The target is the probable DNA replication complex GINS protein PSF1 of Dictyostelium discoideum: MFTKTAIELIKELRGTDSIPHYNDTSIKATIDEMIALYEDLIKTITEHKEQKKEPFYLQHAITFHNSINRDKRCILAYLNERLNRIKEYRWSSGQSLLPDQLKERLSQNEIQFFSEYDKILTEYNSKVGLDLTIDPQPPKELYIEVRVIKELGEVVLNSGCTVNLNLNTTHFLKRSDITNLVKNGSLEHII

The starting binder is an antibody Fv, numbered sequentially along each chain: VH: QVQLVQSGAEVKKPGASVKVSCKAFGYTFTGYYMHWVRQAPGQGLEWVGWIYPNSGGTKYAQKFQGRVTMTRDTSISTAYMELSRLRSDDTAVYYCARLGDSYRSSGFYFDYWGQGTMVTVSS VL: DIQMTQSPSSVSASVGDRVTIACRASQSISNYLNWYQQRPGKAPQLLIYAASFLQSGVPSRFSGSGSGTDFTLTINSLQPEDFATYYCQQYYSTPYTFGGGTKLEIK

This is the structural model for those sequences.
Amino acid sequence: MFTKTAIELIKELRGTDSIPHYNDTSIKATIDEMIALYEDLIKTITEHKEQKKEPFYLQHAITFHNSINRDKRCILAYLNERLNRIKEYRWSSGQSLLPDQLKERLSQNEIQFFSEYDKILTEYNSKVGLDLTIDPQPPKELYIEVRVIKELGEVVLNSGCTVNLNLNTTHFLKRSDITNLVKNGSLEHII
Amino acid sequence: QVQLVQSGAEVKKPGASVKVSCKAFGYTFTGYYMHWVRQAPGQGLEWVGWIYPNSGGTKYAQKFQGRVTMTRDTSISTAYMELSRLRSDDTAVYYCARLGDSYRSSGFYFDYWGQGTMVTVSS
Amino acid sequence: DIQMTQSPSSVSASVGDRVTIACRASQSISNYLNWYQQRPGKAPQLLIYAASFLQSGVPSRFSGSGSGTDFTLTINSLQPEDFATYYCQQYYSTPYTFGGGTKLEIK
Repeated sequence: MFTKTAIELIKELRGTDSIPHYNDTSIKATIDEMIALYEDLIKTITEHKEQKKEPFYLQHAITFHNSINRDKRCILAYLNERLNRIKEYRWSSGQSLLPDQLKERLSQNEIQFFSEYDKILTEYNSKVGLDLTIDPQPPKELYIEVRVIKELGEVVLNSGCTVNLNLNTTHFLKRSDITNLVKNGSLEHII
Repeated sequence: QVQLVQSGAEVKKPGASVKVSCKAFGYTFTGYYMHWVRQAPGQGLEWVGWIYPNSGGTKYAQKFQGRVTMTRDTSISTAYMELSRLRSDDTAVYYCARLGDSYRSSGFYFDYWGQGTMVTVSS
Repeated sequence: DIQMTQSPSSVSASVGDRVTIACRASQSISNYLNWYQQRPGKAPQLLIYAASFLQSGVPSRFSGSGSGTDFTLTINSLQPEDFATYYCQQYYSTPYTFGGGTKLEIK
């Protein structure tokens, strides 16, 4: 059955809330299938041109063509979803450095993509930081280091995470989760 | 309900090998990294390495490189750790632990642990 | 390798006390730090991930704080079931390393 390996790539992503290891083996297998299908398509077209009366020629050609396109779409969807999760990780972590567990999962091109994306975000955050006093709009995703000034106890952040904000403790938290607490003086931004 | 069930205690002589199993229940075995962590009696925790059951790919702490082999059988959702050329200081409880993570939370943590397998190396 | 230094190695405290356990990394690990609790004869259990966030089902008396190199676990109003050994663990770089542990004895 054509396209089975390609579909399993998509199922791998759908089955996890993680960035799974880059499945180089299945990608290579899917590309090899696409190459074989292309060769079969060319052979089918060539034989029809020479013989003109090959039964089921059109059905075979359509099947090969549709299978190639399905494999292509699955690979592109797989790669694109992985890139989207890498971007989302950069936002959620607030960190420019990949932990080794994640780096082990990424392809070389994906590591390069993260580096380029990080440069863009770092430049954006620097520019927004310079403009905060003139046109104060909070950045979308910015982690800041804060000190607890008033005992707040257990707080459930907008992200759904739970943190315990005890007096005089320090935390590295998303600005969007704690903006009101900083404004009301419960938390102090540490520069 | 996620559960990791390990093989029973082993007693080995120096120079022998041991193979510990860890059978996974209640989740998609191939979707999560499996780590191994050991603890010598009265001591702290020491990371041994991981296997990714989908690919069979592994990474080992340098201390164990050349003596440890991690494998899996995806048909029975079981991970294995084999440690060769055993020494008395390999006496420890060996845990398998599933790595939990989400690209939305940035956390990587051992969310479920096996019950541990005591490996005793004595002359 | 990133060294994780935990202090104190043991502490004796009474029920109701506030206990603070320190963990220091040999280099910055941002917030890539977990805290585990290990009761005698049991496997470790996750308390805190990403330095500050409580795992589901963990009592609110547990608190994690810090970033960079200096981290703390605080237990407010110590309970008898908190008798255990506590480990910090970095997940920034392999090999993943644990602190030496802090044994909490209830008196």

The site includes helical target residues from Glu81 to Ser93 and Asp100 to Arg105, the loop between them, and another loop at Asp17 to Ile19. The starting light chain also reaches a patch around target Val163. All structures and binding effects here are computed, and none is measured.

## Design 1

What do heavy S102A and light F53S do together?

The ranking is about unchanged, so the parent sequence, the best so far, stays. Heavy Ala102 lacks the hydroxyl of serine and loses the hydrogen bonds to target Asp17. Light Ser53 gives up the phenylalanine's packing against target Cys161, Val163 and Leu173. Neither set of contacts appears essential.

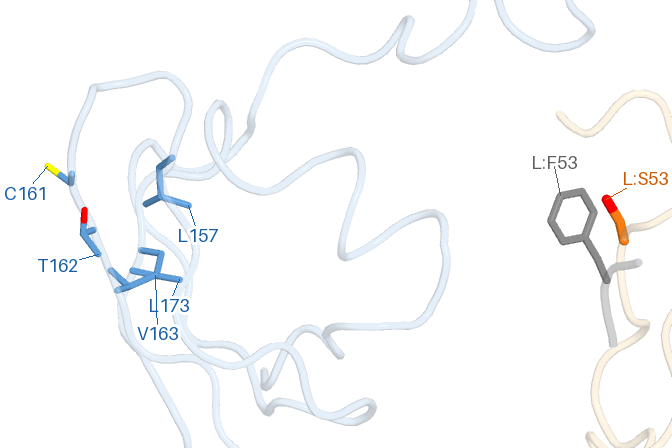
Light F53S near target Cys161, Val163 and Leu173, with the old side chain gray, the new one orange and target residues blue. The close-ups each come from a single predicted structure, whose polar contacts are dashed; a bond that most other predictions lack is treated as absent in the text.

## Design 2

How does light F53S fare with heavy G57D?

The design ranks about level and is not kept. Heavy Asp57 only grazes target His21, where glycine had no lasting contact. Light Ser53 again leaves the hydrophobic patch, and neighboring hydrogen bonds to target Thr162, Asn164 and His171 disappear.

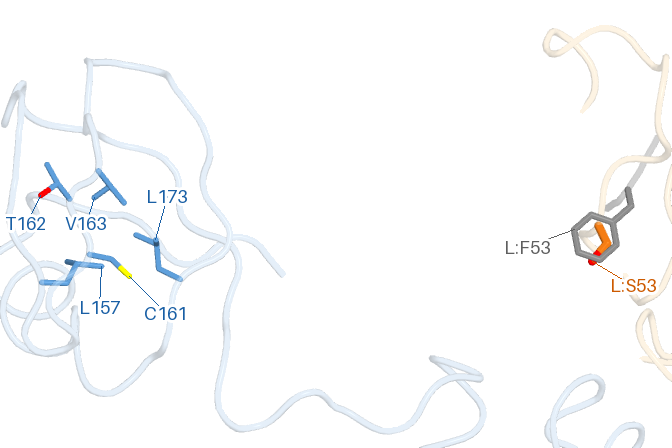
Light F53S beside target Cys161, Thr162 and Val163.

## Design 3

What if light S28D accompanies light F53S?

The predicted effect is neutral, and the parent sequence stands. Light position 28 makes no stable contact as either residue. The pose shifts, leaving light Ser53 just brushing target Asn180.

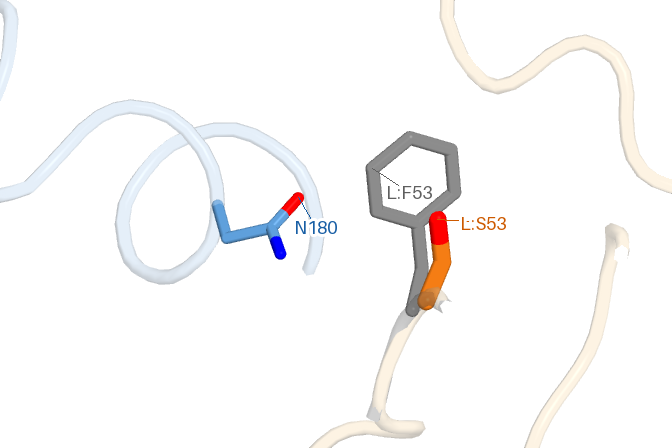
Light F53S near target Asn180, with the old binder laid onto the new pose.

## Design 4

What comes of light S30Y with light F53S?

The design ranks slightly higher, and both substitutions are carried forward. Light Tyr30 trades a hydrogen bond to target Gln95 for packing that extends from Gln95 to Leu97, while light Ser53 has no lasting contact. Since earlier designs with F53S are neutral, the added packing may help, though it is not tested alone.

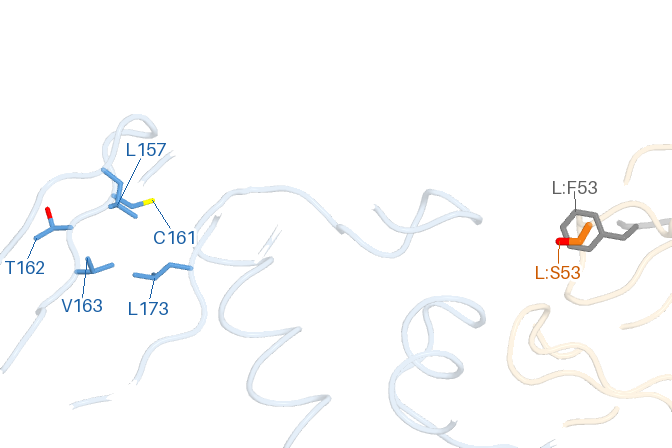
Light F53S with target Leu157, Val163 and Leu173.

## Design 5

How does light Y30T compare?

It outperforms the parent sequence in silico and replaces it. Threonine still rests against target Gln95 but no longer reaches Leu97. A compact side chain may fit this loop more easily than a ring, although the contacts alone do not explain the gain.

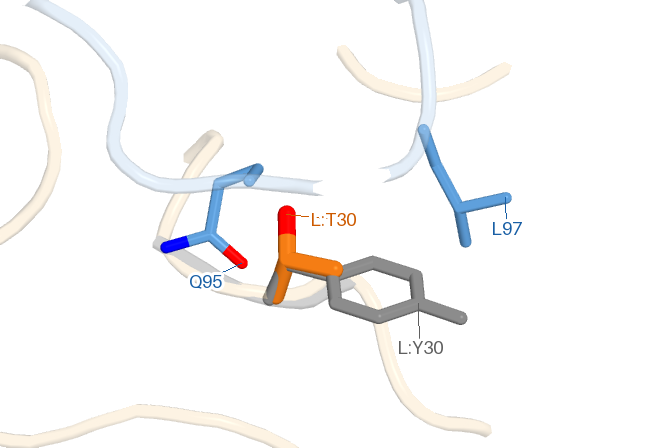
Light Y30T beside target Gln95 and Leu97, with the old binder overlaid on the new pose.

## Design 6

What happens with light S28D, T30S and N31K?

Predicted binding is weaker, and the substitutions are dropped. Light Ser30 hydrogen-bonds to target Gln95 instead of packing against it, light Lys31 adds contacts with target Ser93, and light Asp28 stays unengaged. Heavy Arg104 loses its salt bridge to target Glu88, a possible cost that cannot be pinned on one substitution.

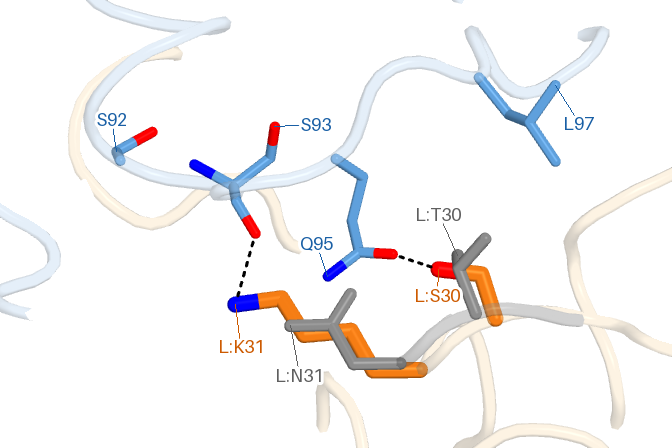
Light N31K and T30S near target Ser92, Ser93, Gln95 and Leu97.

## Design 7

Where does light T30S with light Y91H rank?

It ranks lower and is set aside. Light Ser30 adds a hydrogen bond to target Gln95, and light His91, like the tyrosine, only skims target Pro99. Heavy Phe108 loses its packing against target Pro99 and Leu102, so the harm may be indirect.

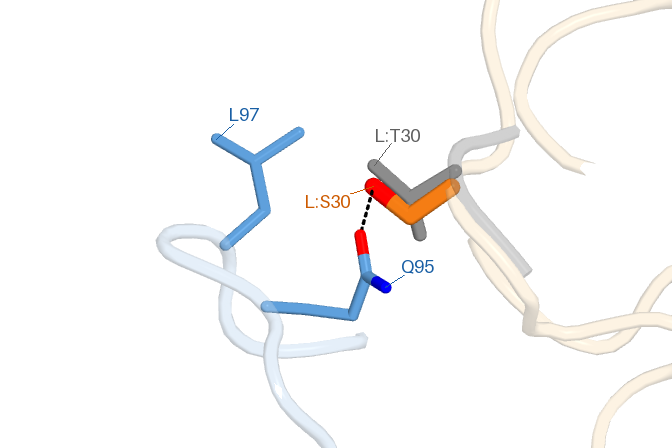
Light T30S beside target Gln95 and Leu97, with the old binder overlaid on the new pose.

## Design 8

What is the effect of heavy S106L?

The predicted effect is negative, so serine stays. It lies against target Tyr89, Ser92 and Ser93, whereas leucine misses Tyr89. Heavy Tyr103 also loses its backbone hydrogen bond to target Ser92, suggesting that leucine is too bulky for the loop to sit closely against this helix.

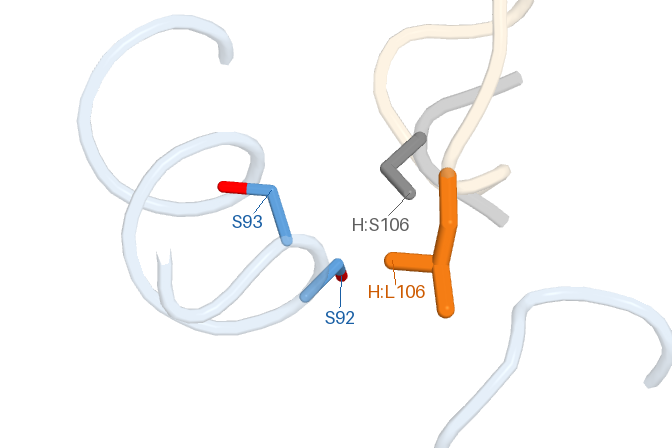
Heavy S106L at target Ser92 and Ser93, with the old binder overlaid on the new pose.

## Design 9

How do heavy S102N and light T30S perform?

They roughly match the parent sequence, which remains. Heavy Asn102 loses the hydrogen bonds to target Asp17, and light Ser30 swaps packing for a hydrogen bond at target Gln95. The pose shifts, and new bonds to target His21 and Glu104 may compensate.

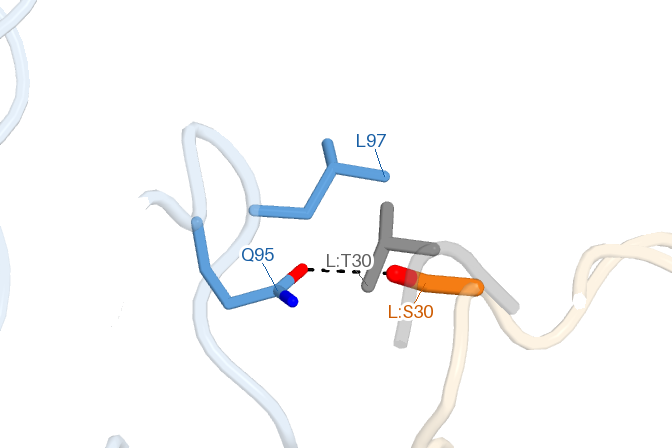
Light T30S with target Gln95 and Leu97.

## Design 10

What follows from heavy G100V, heavy S105N and light T94Y?

Predicted binding is stronger, and all three enter the parent sequence. Light Tyr94 gives up threonine's side-chain hydrogen bond to target Asp100 but keeps the backbone one. Its longer, aromatic side chain lies along target Asp100, Gln101 and Glu104 and hydrogen-bonds to Glu104. Heavy position 100 still has no stable contact, and heavy 105 still only grazes target Ser92. The tyrosine is thus the likeliest contributor, but it is not isolated.

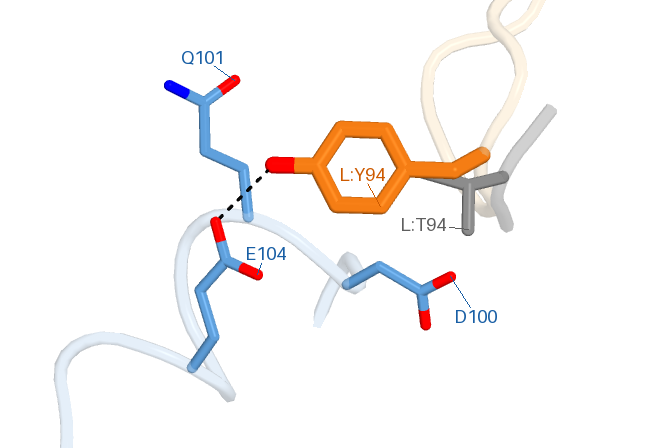
Light T94Y against target Asp100, Gln101 and Glu104.

## Design 11

What about heavy V100G with light T30S and Y94T?

This design underperforms in silico and is discarded. Light Thr94 contacts only target Asp100, and heavy Lys59 loses its salt bridge to target Glu104. Light Ser30 adds a hydrogen bond to target Gln95, while heavy Gly100 remains unengaged. The result fits a role for light Tyr94, although three positions change together.

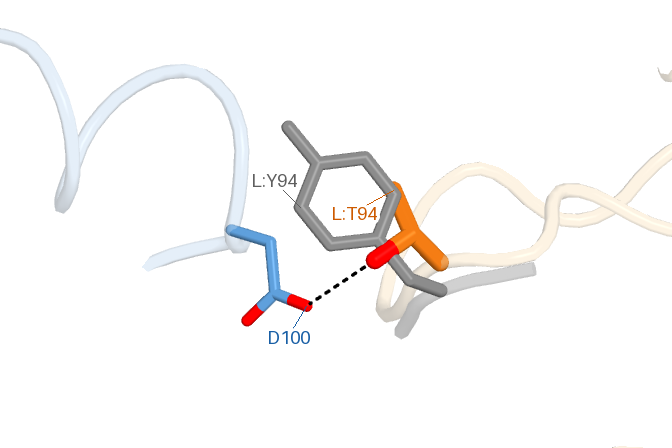
Light Y94T at target Asp100, with the old binder overlaid on the new pose.

## Design 12

What does light T30G do alone?

The ranking hardly moves, and threonine is retained. Glycine loses most of the contact with target Gln95, so that packing seems dispensable. A new bond from the light Asn31 backbone to Gln95 may offset it.

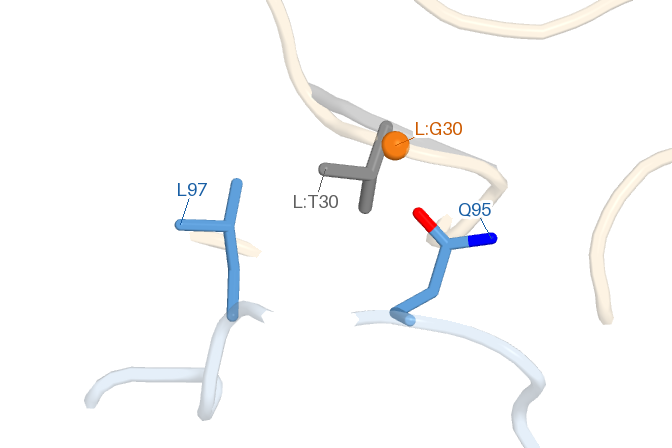
Light T30G near target Gln95 and Leu97.

## Design 13

How does heavy L99Q combine with light Y96W?

The predicted effect is slightly positive, and both are carried forward. Heavy Gln99 hydrogen-bonds to target Gln101, which leucine scarcely reached. Light Trp96 packs against the same residue, replacing tyrosine's hydrogen bond. An amide partner and a broad ring plausibly suit this glutamine, but their shares are unresolved.

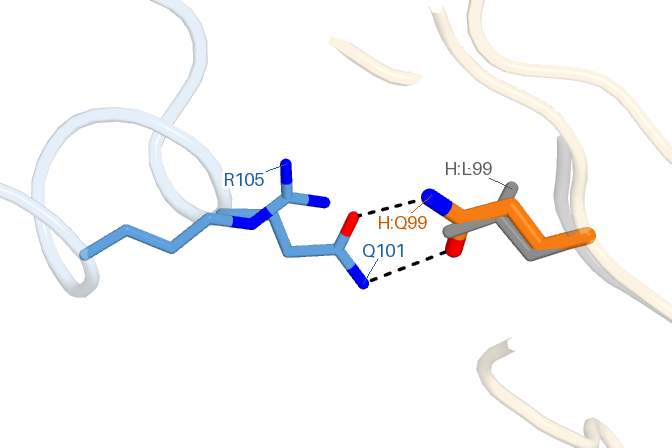
Heavy L99Q near target Gln101 and Arg105, with the old binder overlaid on the new pose.

## Design 14

Where do light T30G and W96Y leave the design?

Predicted binding is about the same, and the parent sequence holds. Light Gly30 loses the packing against target Gln95 and Leu97, and light Tyr96 only brushes target Gln101. Tryptophan therefore seems optional when heavy Gln99 is present.

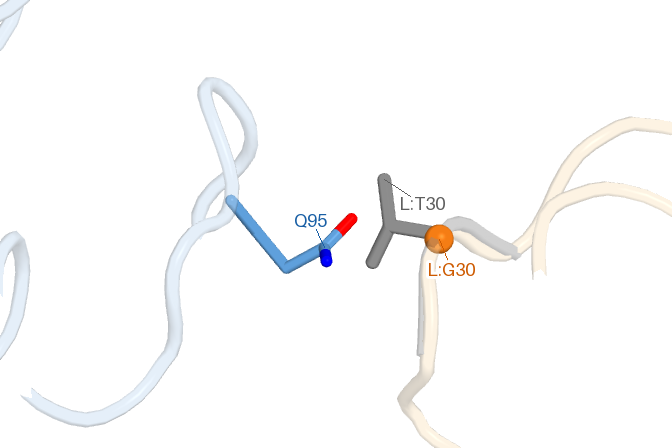
Light T30G at target Gln95, with the old binder overlaid on the new pose.

## Design 15

What if heavy S106A joins light T30G?

The two designs rank about equally, so neither substitution is kept. Heavy Ala106 touches target Tyr89 and Ser92 as well as Ser93, while light Gly30 again largely loses touch with target Gln95. Taken with the leucine result, this suggests that small size matters more than a hydroxyl at heavy 106.

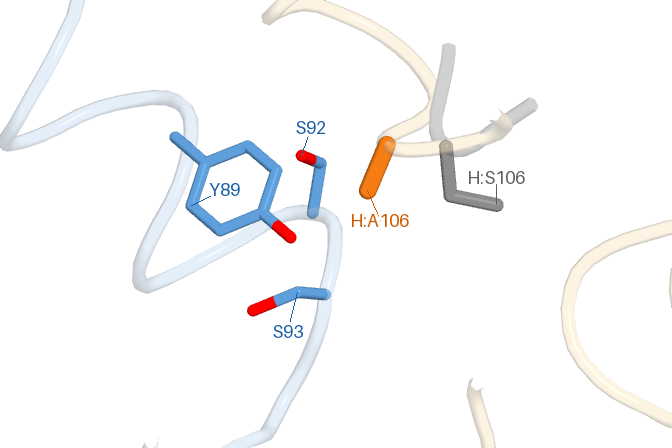
Heavy S106A against target Tyr89, Ser92 and Ser93.

## Design 16

How does heavy D101N fare?

It ranks lower, and aspartate stays. Asparagine still contacts target Ser18, but the salt bridge to target Arg105 becomes a hydrogen bond. Because the two side chains are similar in size, the lost negative charge is the probable cause.

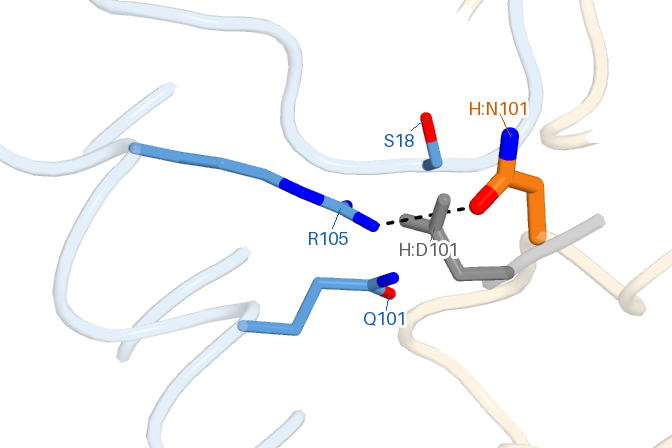
Heavy D101N among target Ser18, Gln101 and Arg105.

## Design 17

What does light N31T change?

The predicted effect is negligible, and it is not adopted. Asparagine hydrogen-bonds to the backbone of target Ser93 and packs against Gln95, whereas threonine only grazes both. These contacts appear to be expendable.

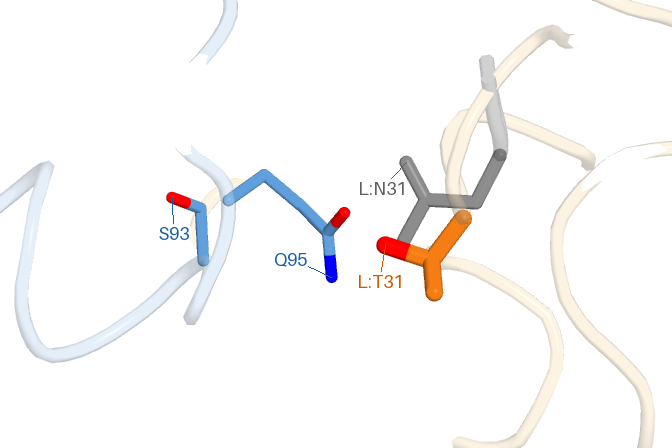
Light N31T beside target Ser93 and Gln95.

## The overall result

The best is design 13: VH: QVQLVQSGAEVKKPGASVKVSCKAFGYTFTGYYMHWVRQAPGQGLEWVGWIYPNSGGTKYAQKFQGRVTMTRDTSISTAYMELSRLRSDDTAVYYCARQVDSYRNSGFYFDYWGQGTMVTVSS VL: DIQMTQSPSSVSASVGDRVTIACRASQSITNYLNWYQQRPGKAPQLLIYAASSLQSGVPSRFSGSGSGTDFTLTINSLQPEDFATYYCQQYYSYPWTFGGGTKLEIK

It carries heavy L99Q, G100V and S105N with light S30T, F53S, T94Y and Y96W. It ranks far higher than the start, and its interface is predicted with confidence.

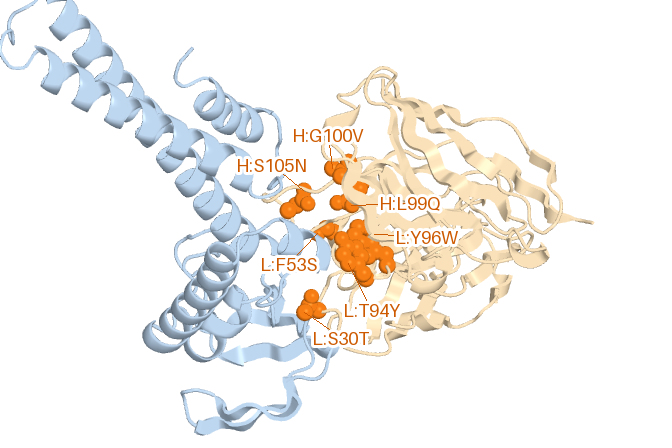
The final complex, with the target pale blue, the binder pale orange and side chains that differ from the start as orange spheres.

## What does this target want from a binder?

The predictions favor close engagement of the target helix from Asp100 to Arg105. That means a negative charge at heavy 101 facing Arg105 and, judging from combined substitutions, tyrosine at light 94 reaching Glu104 and glutamine at heavy 99 bonding to Gln101, beside an aromatic residue at light 96. Heavy Tyr103, heavy Phe108 and light Tyr32 supply broad aromatic packing in the models, though none is varied.

Small residues are favored at heavy 106 (serine or alanine) and light 30 (threonine or glycine), and the hydrophobic contact at light 53 appears unnecessary. The predictions argue against neutralizing heavy Asp101, placing bulky leucine at heavy 106, or choosing tyrosine over threonine at light 30.